# Exploring replacements in an antibody Fv against Cmr5

The target was the CRISPR type III-B/RAMP module-associated protein Cmr5, from the TACK group.

Target sequence: MQNDTETKIKQDILAEIQTLEENYKIIYGFIAGTDYDPSTIGTSMQTFKDSLSRASAYVLALYNLKGRRVNIPWESLFTSLDYALATLSTSATIKQRDAVRAILSMSQEQMGQVLSYFAALKESLKS

Starting Fv, with its heavy chain (HC) and light chain (LC) each numbered sequentially: VH: QVQLVQSGAEVKKPGSSVKVSCKASGGTFTNHEYHWVRQAPGQGLEWIGRIWPYFDEINYNQKFKGRATITADKSTSTAYMELSSLRSEDTAVYYCARFRLKNPPGLYYWGQGTLVTVSS VL: QIQLTQSPSSLSASVGDRVTITCSASSSINDIYWYQQKPGKAPKAWIYYTDKLVSGVPSRFSGSGSGTDYTLTISSLQPEDFATYYCQQISSSGVTFGGGTKVEIK

Predicted structure:
Amino acid sequence: MQNDTETKIKQDILAEIQTLEENYKIIYGFIAGTDYDPSTIGTSMQTFKDSLSRASAYVLALYNLKGRRVNIPWESLFTSLDYALATLSTSATIKQRDAVRAILSMSQEQMGQVLSYFAALKESLKS
Amino acid sequence: QVQLVQSGAEVKKPGSSVKVSCKASGGTFTNHEYHWVRQAPGQGLEWIGRIWPYFDEINYNQKFKGRATITADKSTSTAYMELSSLRSEDTAVYYCARFRLKNPPGLYYWGQGTLVTVSS
Amino acid sequence: QIQLTQSPSSLSASVGDRVTITCSASSSINDIYWYQQKPGKAPKAWIYYTDKLVSGVPSRFSGSGSGTDYTLTISSLQPEDFATYYCQQISSSGVTFGGGTKVEIK
């Protein structure tokens, strides 16, 4: 039924928002140099990217059910996250970690804008 | 450009409370940490606590836990710090500061400071 | 909670002198930040990630250290460098400042 499908999509979006938020905090700490563990940052970047991909697909599906179009304006963030992940996977030194921090620091505003978008969406889904 | 504008100076009696405001502009309010730091006359910087409005996440310096209350109003882009049970030792300039994550990271944006004087 | 001990608490030096300020942490930290403060003004971010200068900070300033021991160095002190300098760490449990080092020109 269409109402059940819409409800499922909304619930899936809410779950992905939580995953985005949790992993953003880990990435934020890594950039800030406060709470980072090299063994977890790669996993957190990958999880954030995968969750964003799924959330984007769910948002498109929800708007399609409503007969509306929506613009997903963070496609370049996927490229940046892929570059950071590839750079980290070859990193064994502090200098290579600094390169990953520089990449993520340049993308931090986009990640924050993603969170702001989904915070507003989360609020609108309550109605 | 980021600006943090704080409420004006206050004179308080021992045992009372003070609430200092910090109005932020120049960016998305909720996606930044807002820190409270005080400086007594002739003394160093002392961290009171921080809030991250997006997450409603608050941390306090243990010294102030139970006396300090940090809040934020998202609709007015304003952070608040309330300190209760004031003593003469609480006389200080109280700063709000916004953590900047993008290079360079750190407490980069500071309000003008609010002088709180506690005297009988 | 991590404690930061700054040394010395004050110093007096001549223009052109090399000045070194130390900051010791009670347990190992990843990075340290430095702030400059002039009288009557809010602190300014000065050094981040232990050894990187904030834009506009003169190249006579440098930072170094790892683990528990960190330094800020001014290679040739200038009249505009007299100020109080603070080290700072950030962790998930909060922020700690060092006690400050007041640099005075003789």
């Amino acid at each position: 039924m269409q109402n059940d499908t819409e409800t499922k999509i909304k619930q899936d979006i809410l779950a992905e928002i939580q995953t985005l938020e949790e992993n953003y905090k880990i990435i934020y700490g890594f950039i800030a140099g406060t709470d980072y563990d090299p063994s977890t940052i790669g996993t957190s970047m990958q999880t954030f990217k995968d969750s964003l991909s799924r959330a984007s697909a769910y948002v498109l599906a929800l708007y399609n059910l409503k007969g509306r179009r929506v613009n997903i304006p963070w496609e370049s963030l996927f490229t940046s996250l892929d570059y950071a992940l590839a750079t980290l996977s070859t990193s064994a030194t502090i200098k290579q970690r600094d390169a990953v921090r520089a990449i993520l620091s340049m993308s931090q505003e986009q990640m924050g804008q993603v969170l702001s978008y989904f915070a507003a969406l989360k609020e609108s889904l309550k109605s | 450009q980021v600006q943090l504008v704080q409420s004006g100076a206050e004179v308080k009696k021992p045992g009372s409370s003070v609430k200092v405001s910090c109005k932020a502009s120049g960016g998305t309010f909720t996606n930044h940490e807002y820190h409270w730091v005080r400086q007594a006359p002739g003394q160093g910087l002392e961290w009171i606590g921080r809030i991250w409005p997006y997450f409603d996440e608050i941390n306090y310096n243990q010294k102030f836990k139970g006396r300090a209350t940090i809040t934020a109003d998202k609709s007015t882009s304003t952070a608040y710090m309330e300190l209760s049970s004031l003593r003469s030792e609480d006389t200080a300039v109280y700063y709000c500061a916004r953590f900047r994550l993008k290079n360079p990271p750190g407490l980069y944006y500071w309000g003008q400071g609010t002088l709180v004087t506690v005297s009988s | 909670q991590i404690q930061l001990t700054q040394s010395p608490s004050s110093l007096s030096a001549s223009v052109g002198d090399r000045v070194t300020i130390t900051c010791s942490a009670s347990s190992s930290i990843n990075d340290i930040y430095w702030y400059q403060q002039k009288p009557g003004k809010a602190p300014k971010a000065w050094i981040y990630y232990t050894d990187k200068l904030v834009s506009g900070v003169p190249s006579r300033f440098s930072g170094s250290g790892s683990g528990t021991d960190y330094t800020l160095t001014i290679s040739s002190l200038q009249p505009e460098d007299f100020a109080t300098y603070y080290c700072q760490q950030i962790s998930s449990s909060g922020v700690t400042f060092g006690g400050g080092t007041k640099v005075e020109i003789k």

All structures and effects on binding described here are computational predictions, not measurements.

## Round 1: HC Phe55→Tyr + LC Asn30→Leu

HC Phe55 rested against target Glu21 and Lys25, and LC Asn30 against target Tyr36. The pair of replacements was predicted to impair binding, so the starting design remained the template.

Both new residues kept those contacts, and the tyrosine added a hydrogen bond to the backbone of target Glu21. That bond may not have repaid the cost of stripping water from the hydroxyl, although either replacement could have been responsible.

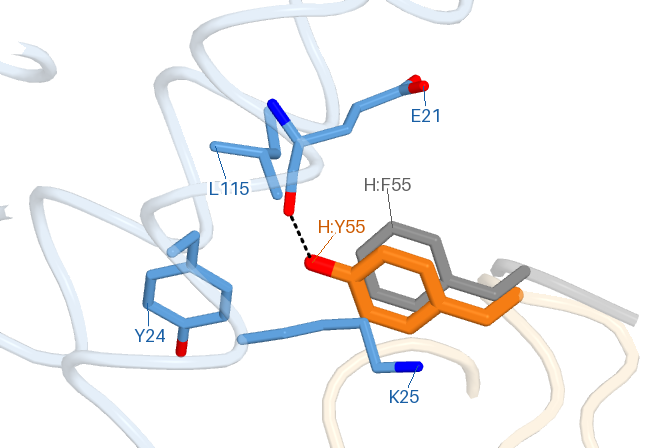
HC Phe55→Tyr with target Glu21, Tyr24, Lys25 and Leu115; close-ups show the old side chain in gray, the new in orange and target residues in blue. Dashes in these pictures mark polar contacts in a single prediction; some don't hold up in repeat predictions, and the text doesn't count them.

## Round 2: HC Trp52→Met

HC Trp52, in CDR-H2, spanned Tyr24, Lys25 and Tyr28 on a target helix. Methionine impaired predicted binding and was dropped.

It reached the two tyrosines but not the lysine, and contacts elsewhere with target Tyr28, Asp35 and Ser116 disappeared. A broad, rigid ring probably braced this surface better than a flexible chain.

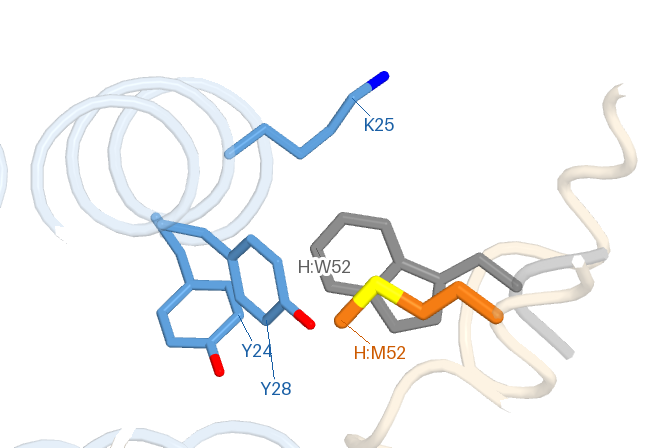
HC Trp52→Met with target Tyr24, Lys25 and Tyr28.

## Round 3: LC Ile29→Glu + LC Ile90→Asn

LC Ile29 had no consistent contact, while LC Ile90 touched Thr34 in a target loop. These replacements were predicted to improve binding and entered the template.

LC Glu29 hydrogen-bonded to target Thr34. LC Asn90 lay against target Gly33 and formed hydrogen bonds with Thr34 and the Ala32 backbone, though HC Phe99 lost touch with target Tyr28. The loop's available backbone groups plausibly favored polar partners, but the two contributions could not be separated.

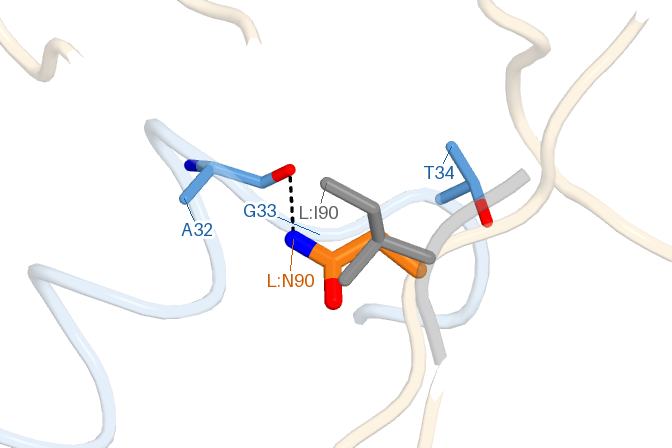
LC Ile90→Asn with target Ala32, Gly33 and Thr34.

## Round 4: HC Glu33→Ile

HC Glu33, in CDR-H1, sat against target Tyr28. Predicted binding improved with isoleucine, which was carried forward.

The Tyr28 contact persisted, and HC Trp52 regained a contact with target Lys25. A nonpolar side chain likely suited the aromatic neighbor better than a carboxylate, which is costly to bury.

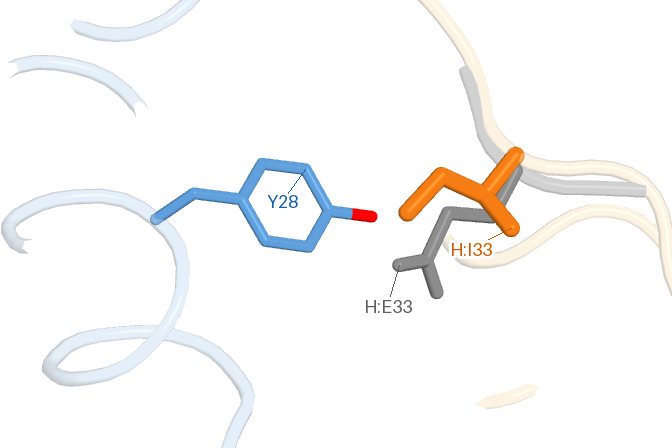
HC Glu33→Ile with target Tyr28.

## Round 5: HC His32→Tyr + HC Phe99→Leu + HC Arg100→Thr

HC His32 grazed target Glu109, HC Phe99 touched target Ala32, and HC Arg100 had no stable partner. The combination was predicted to improve binding and became the template.

HC Tyr32 leaned on target Gln108 and hydrogen-bonded to Glu109, while HC Leu99 reached both target Tyr28 and Ala32. HC Thr100 remained unengaged. New hydrogen bonds linked HC Thr28 to target Glu109 and the HC Ile33 backbone to target Tyr28, although HC Leu101 left target Tyr28, Ile31 and Ala32. Better anchoring around Glu109 may have outweighed that loss, with no single replacement clearly responsible.

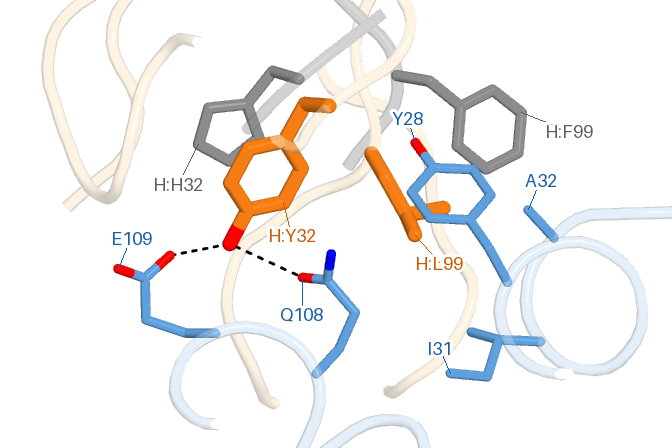
HC Phe99→Leu + HC His32→Tyr with target Tyr28, Ile31, Ala32, Gln108 and Glu109.

## Round 6: HC Asn31→Thr + HC Ile33→Glu

HC Asn31 hydrogen-bonded to target Tyr24, Gln108, Gly112 and Ser116, and HC Ile33 engaged target Tyr28. The prediction was impaired binding, and the template stood.

HC Thr31 retained only packing against target Gly112, whereas HC Glu33 preserved the Tyr28 contacts. Elsewhere, HC Pro105 lost target Ala102 and HC Tyr108 lost its bond to target Ala32. Given round 4, the returning charge probably contributed.

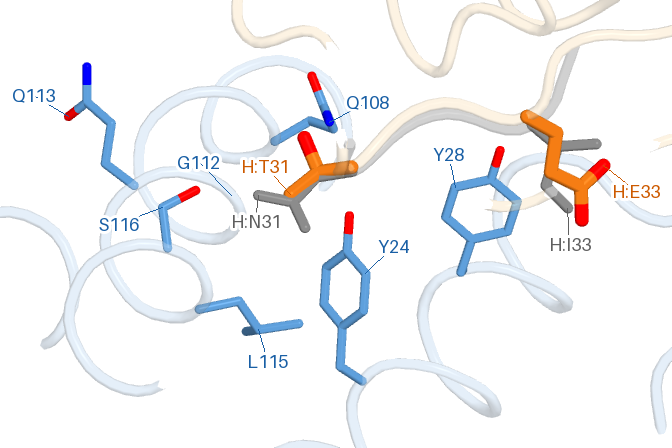
HC Asn31→Thr + HC Ile33→Glu with target residues including Tyr24, Tyr28, Gly112 and Ser116.

## Round 7: HC Glu57→Met + HC Leu99→Lys + LC Tyr49→Trp + LC Ser91→Lys

HC Glu57 formed a salt bridge with target Lys25, and HC Leu99 covered target Tyr28 and Ala32. LC Tyr49 bonded to the target's Ile31 backbone and touched Arg101, while LC Ser91 met target Asp35. This set was predicted to impair binding severely and was discarded.

HC Met57 still touched target Lys25, without the charge pairing, and HC Lys99 kept only target Ala32. LC Trp49 engaged target Arg101 and Leu104 but lost the Ile31 bond; LC Lys91 stayed against target Asp35. Broken polar pairs and a charge on a nonpolar patch were plausible causes.

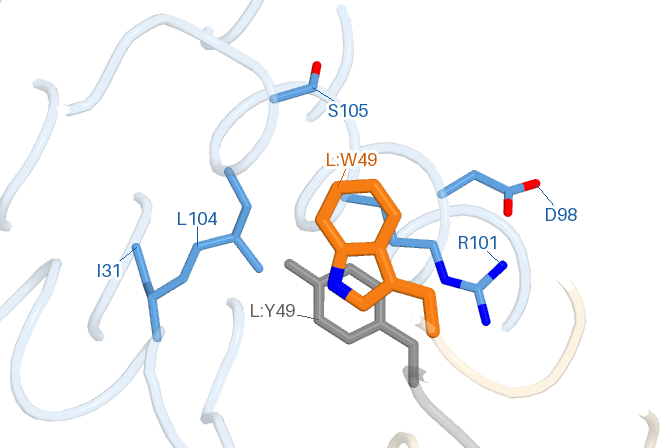
LC Tyr49→Trp with target Ile31, Asp98, Arg101, Leu104 and Ser105.

## Round 8: HC Ile33→Glu + HC Leu101→Gly

HC Ile33 lay against target Tyr28, while HC Leu101 only brushed target Ser105 and Glu109. Together the replacements impaired predicted binding, so the template was unchanged.

HC Glu33 held on to Tyr28, and the HC Gly101 backbone bonded to target Ser105 and Gln108. HC Leu99 traded its packing against target Tyr28 for a backbone hydrogen bond, and the HC Pro105 and HC Tyr108 contacts lost in round 6 vanished again. Glutamate was once more a likely liability.

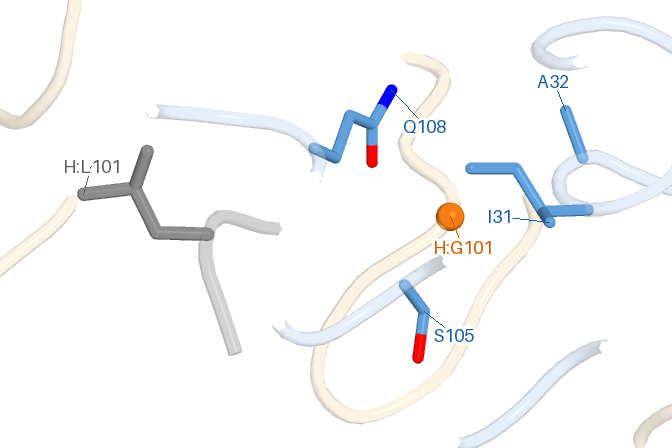
HC Leu101→Gly with target Ile31, Ala32, Ser105 and Gln108, the old binder superimposed on the new pose.

## Round 9: HC Ile33→Leu + HC Tyr54→Pro

HC Ile33 contacted target Tyr28. HC Tyr54 nestled among target Glu21, Leu115 and Ala119, hydrogen-bonding to the first two. A large impairment of binding was predicted, and neither replacement was kept.

HC Leu33 touched Tyr28 without the backbone bond, and HC Pro54 scarcely reached target Ala119. HC Thr28 also lost its bonds to target Glu109. Proline may have left a gap or distorted CDR-H2, beyond what new contacts from HC Thr30 and HC Phe55 could offset.

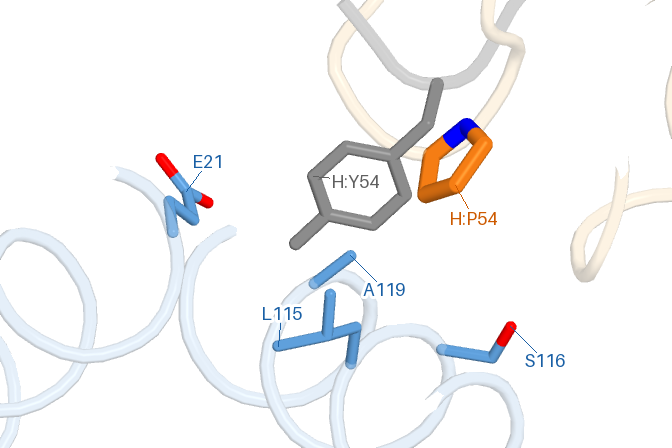
HC Tyr54→Pro with target Glu21, Leu115, Ser116 and Ala119.

## Round 10: HC Asn31→Gly + HC Tyr54→Ile + HC Leu101→Gly + LC Asp31→Tyr

HC Asn31 bonded to target Tyr24, Gln108, Gly112 and Ser116; HC Tyr54 met target Glu21, Leu115 and Ala119; and HC Leu101 skimmed target Ser105 and Glu109. LC Asp31 bonded to target Thr34 and Tyr36 and paired with Arg101, but lay near the similarly charged Asp98. The variant was predicted to improve binding and became the template.

HC Gly31 kept the backbone bond to target Tyr24, HC Ile54 settled against target Leu115 and Ser116, and HC Gly101 made only faint contacts. LC Tyr31 touched target Gly33 and hydrogen-bonded to Arg101. HC Phe55 also gained target Tyr24, and HC Asn103 gained target Met106.

Several hydrogen bonds disappeared, but so did the close approach of LC Asp31 and LC Asp51 to target Asp98. Reduced repulsion and new packing may have compensated, though no replacement was tested alone.

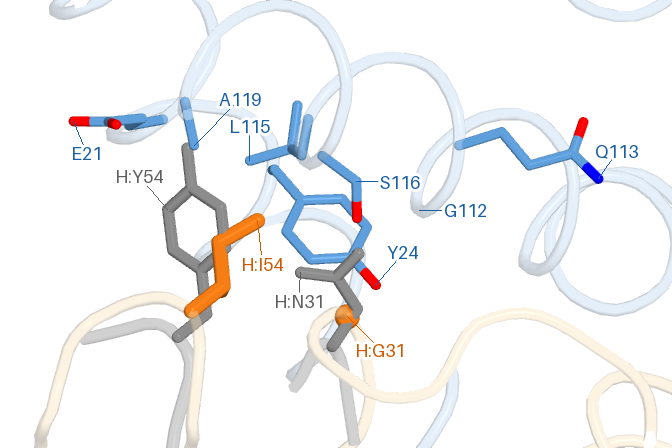
HC Asn31→Gly + HC Tyr54→Ile with target residues including Glu21, Tyr24, Gly112, Leu115 and Ser116.

## Round 11: HC Pro105→Phe

HC Pro105, in CDR-H3, fitted against target Arg101 and Ala102. Phenylalanine sharply impaired predicted binding and was rejected.

The new ring found no lasting contact. HC Leu99 lost target Tyr28 and HC Asn103 lost target Met106, while HC Thr100 and HC Gly101 gained contacts. This reshuffling suggested that proline helped shape the loop.

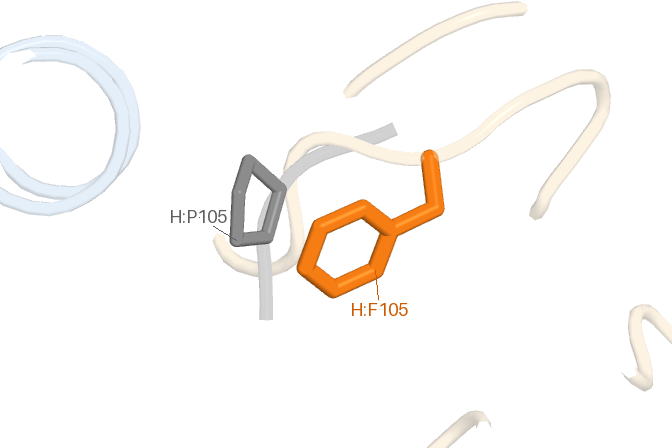
HC Pro105→Phe, the old binder superimposed on the new pose, with no target residue near enough to draw.

## Round 12: HC Gly31→Asn + HC Ile54→Tyr + HC Pro105→Phe + LC Tyr31→Asp

HC Gly31 bonded to target Tyr24, and HC Ile54 touched target Leu115 and Ser116. HC Pro105 met target Arg101 and Ala102, and LC Tyr31 met target Gly33 and Arg101. Binding was predicted to be greatly impaired, leaving the template in place.

HC Tyr54 recovered its earlier contacts and LC Asp31 its salt bridge, but HC Asn31 only touched target Gly112. HC Phe105 again lacked a partner and, judging from round 11, probably explained much of the loss.

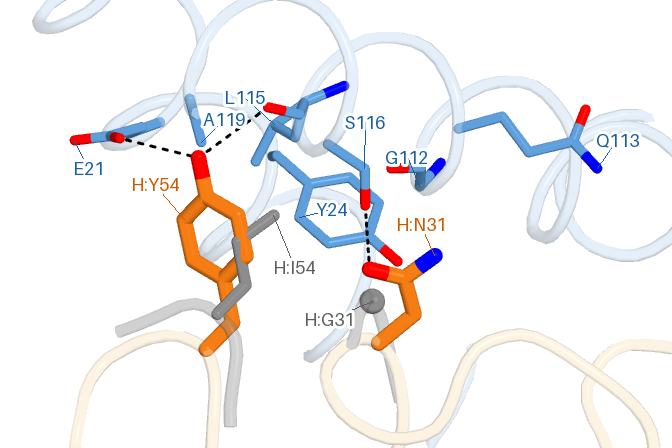
HC Ile54→Tyr + HC Gly31→Asn with target residues including Glu21, Tyr24, Gly112, Leu115 and Ala119.

## Round 13: LC Asn30→Ser

LC Asn30, in CDR-L1, rested on target Tyr36. Predicted binding was essentially unchanged, and the template kept asparagine.

Serine merely grazed target Asp35, suggesting that the Tyr36 contact contributed little.

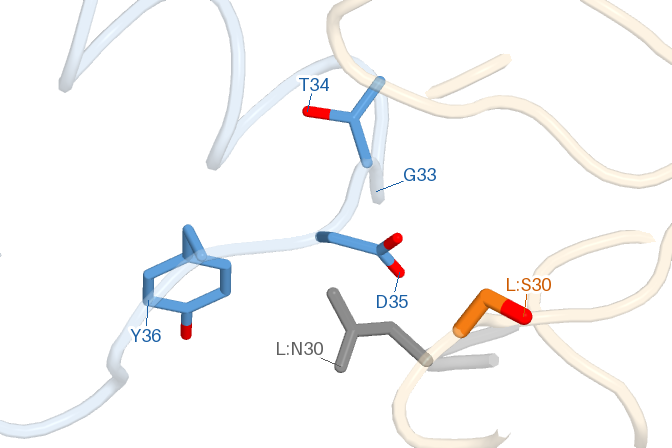
LC Asn30→Ser with target Gly33, Thr34, Asp35 and Tyr36.

## Round 14: HC Phe55→Tyr

HC Phe55 now lay among target Glu21, Tyr24, Lys25 and Leu115. Tyrosine alone was predicted to impair binding and was not adopted.

It bonded to the target's Glu21 backbone as in round 1, but lost Tyr24 and Leu115. Accommodating the hydroxyl apparently cost more than the bond returned.

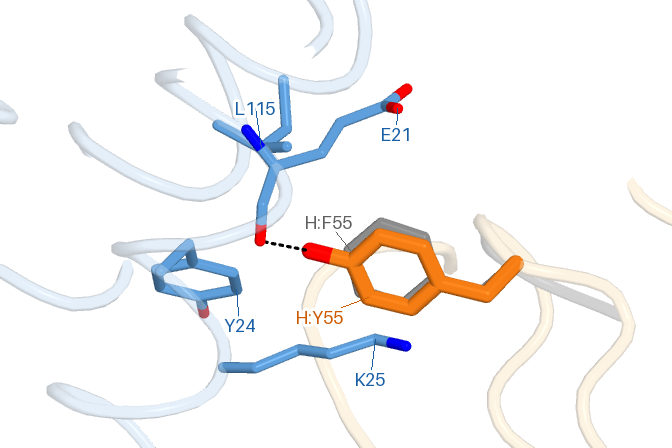
HC Phe55→Tyr with target Glu21, Tyr24, Lys25 and Leu115.

## Round 15: HC Trp52→Phe + HC Leu99→Gln + HC Pro105→Glu + HC Gly106→Leu

HC Trp52 covered target Tyr24, Lys25 and Tyr28, and HC Leu99 covered target Tyr28 and Ala32. HC Pro105 met target Arg101 and Ala102, while HC Gly106 brushed target Ile31. These replacements drastically impaired predicted binding and were discarded.

The variant could not be placed reliably on the target, so contacts offered no explanation. Earlier rounds suggested that losing the tryptophan and proline contributed.

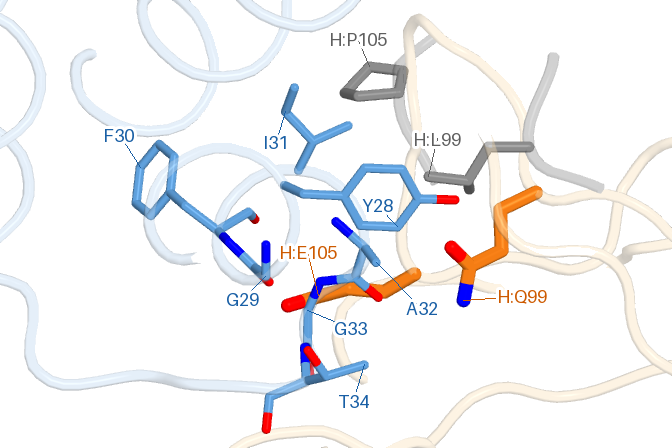
HC Pro105→Glu + HC Leu99→Gln with target Tyr28 through Thr34, the variant superimposed on the template's pose.

## Round 16: HC Ile33→Val + HC Ile54→Tyr + LC Lys52→Ala + LC Ser91→Gln

HC Ile33 engaged target Tyr28, and HC Ile54 touched target Leu115 and Ser116. LC Lys52 formed a salt bridge with target Asp98, while LC Ser91 skimmed target Thr34. The prediction showed no appreciable change in binding, so the template was retained.

HC Val33 preserved the Tyr28 contacts, HC Tyr54 reached target Glu21, Leu115 and Ala119, and LC Gln91 remained peripheral. LC Ala52 lost the salt bridge, which was perhaps dispensable or offset by gains such as a renewed bond from LC Asn90 to target Ala32.

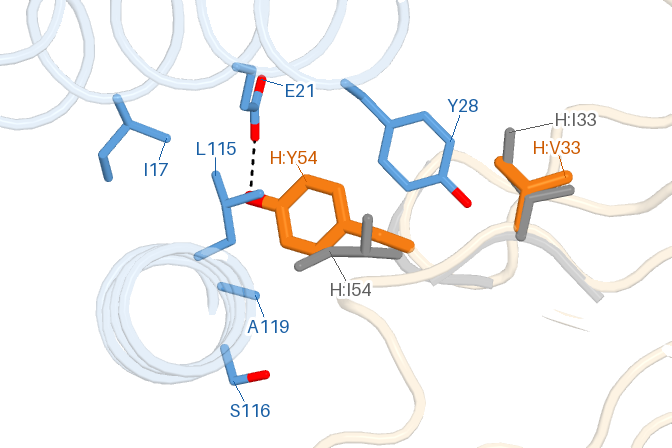
HC Ile54→Tyr + HC Ile33→Val with target Ile17, Glu21, Tyr28, Leu115, Ser116 and Ala119.

## The resulting design

The round 10 template, combining the replacements of rounds 3, 4, 5 and 10, was best overall. It had a confidently modelled interface and was predicted to bind far better than the starting Fv.

Final sequence: VH: QVQLVQSGAEVKKPGSSVKVSCKASGGTFTGYIYHWVRQAPGQGLEWIGRIWPIFDEINYNQKFKGRATITADKSTSTAYMELSSLRSEDTAVYYCARLTGKNPPGLYYWGQGTLVTVSS VL: QIQLTQSPSSLSASVGDRVTITCSASSSENYIYWYQQKPGKAPKAWIYYTDKLVSGVPSRFSGSGSGTDYTLTISSLQPEDFATYYCQQNSSSGVTFGGGTKVEIK

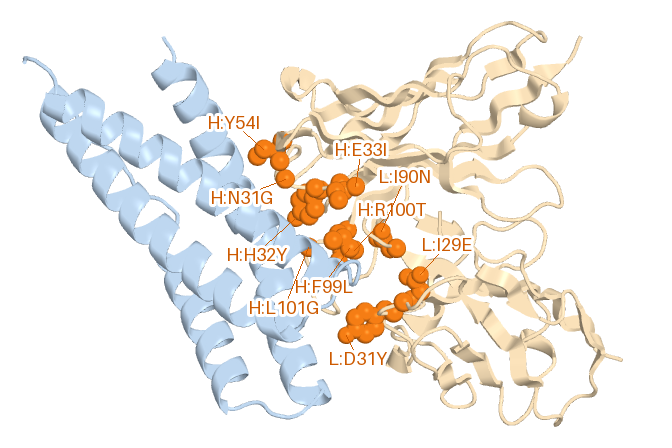
The final complex, with the target pale blue, the binder pale orange and side chains that differ from the start as orange spheres.

## What the predictions favored against Cmr5

Around target Tyr24, Tyr28, Ala32 and Leu115, the predictions favored nonpolar packing: tryptophan at HC 52, phenylalanine at HC 55 and isoleucine, or perhaps valine, at HC 33. Combined replacements also supported leucine at HC 99 and isoleucine or tyrosine at HC 54. Against target Arg101 and Ala102, proline at HC 105 appeared especially important.

Polar partners surrounded this core in the best design. HC Thr28 and HC Tyr32 bonded to target Glu109, HC Glu57 paired with target Lys25, and LC Tyr33 and LC Tyr49 bonded to the target backbone at Ala32 and Ile31. Favorable combinations also placed LC Asn90 by target Thr34, uncharged LC Tyr31 by target Arg101, and glycines at HC 31 and HC 101.

The predictions argued against a charge beside target Tyr28, methionine at HC 52, a hydroxyl on the HC 55 ring and replacing HC Pro105. Less directly, they disfavored proline at HC 54 and acidic residues near target Asp98. Extra hydrogen bonds alone did not reliably improve predicted binding.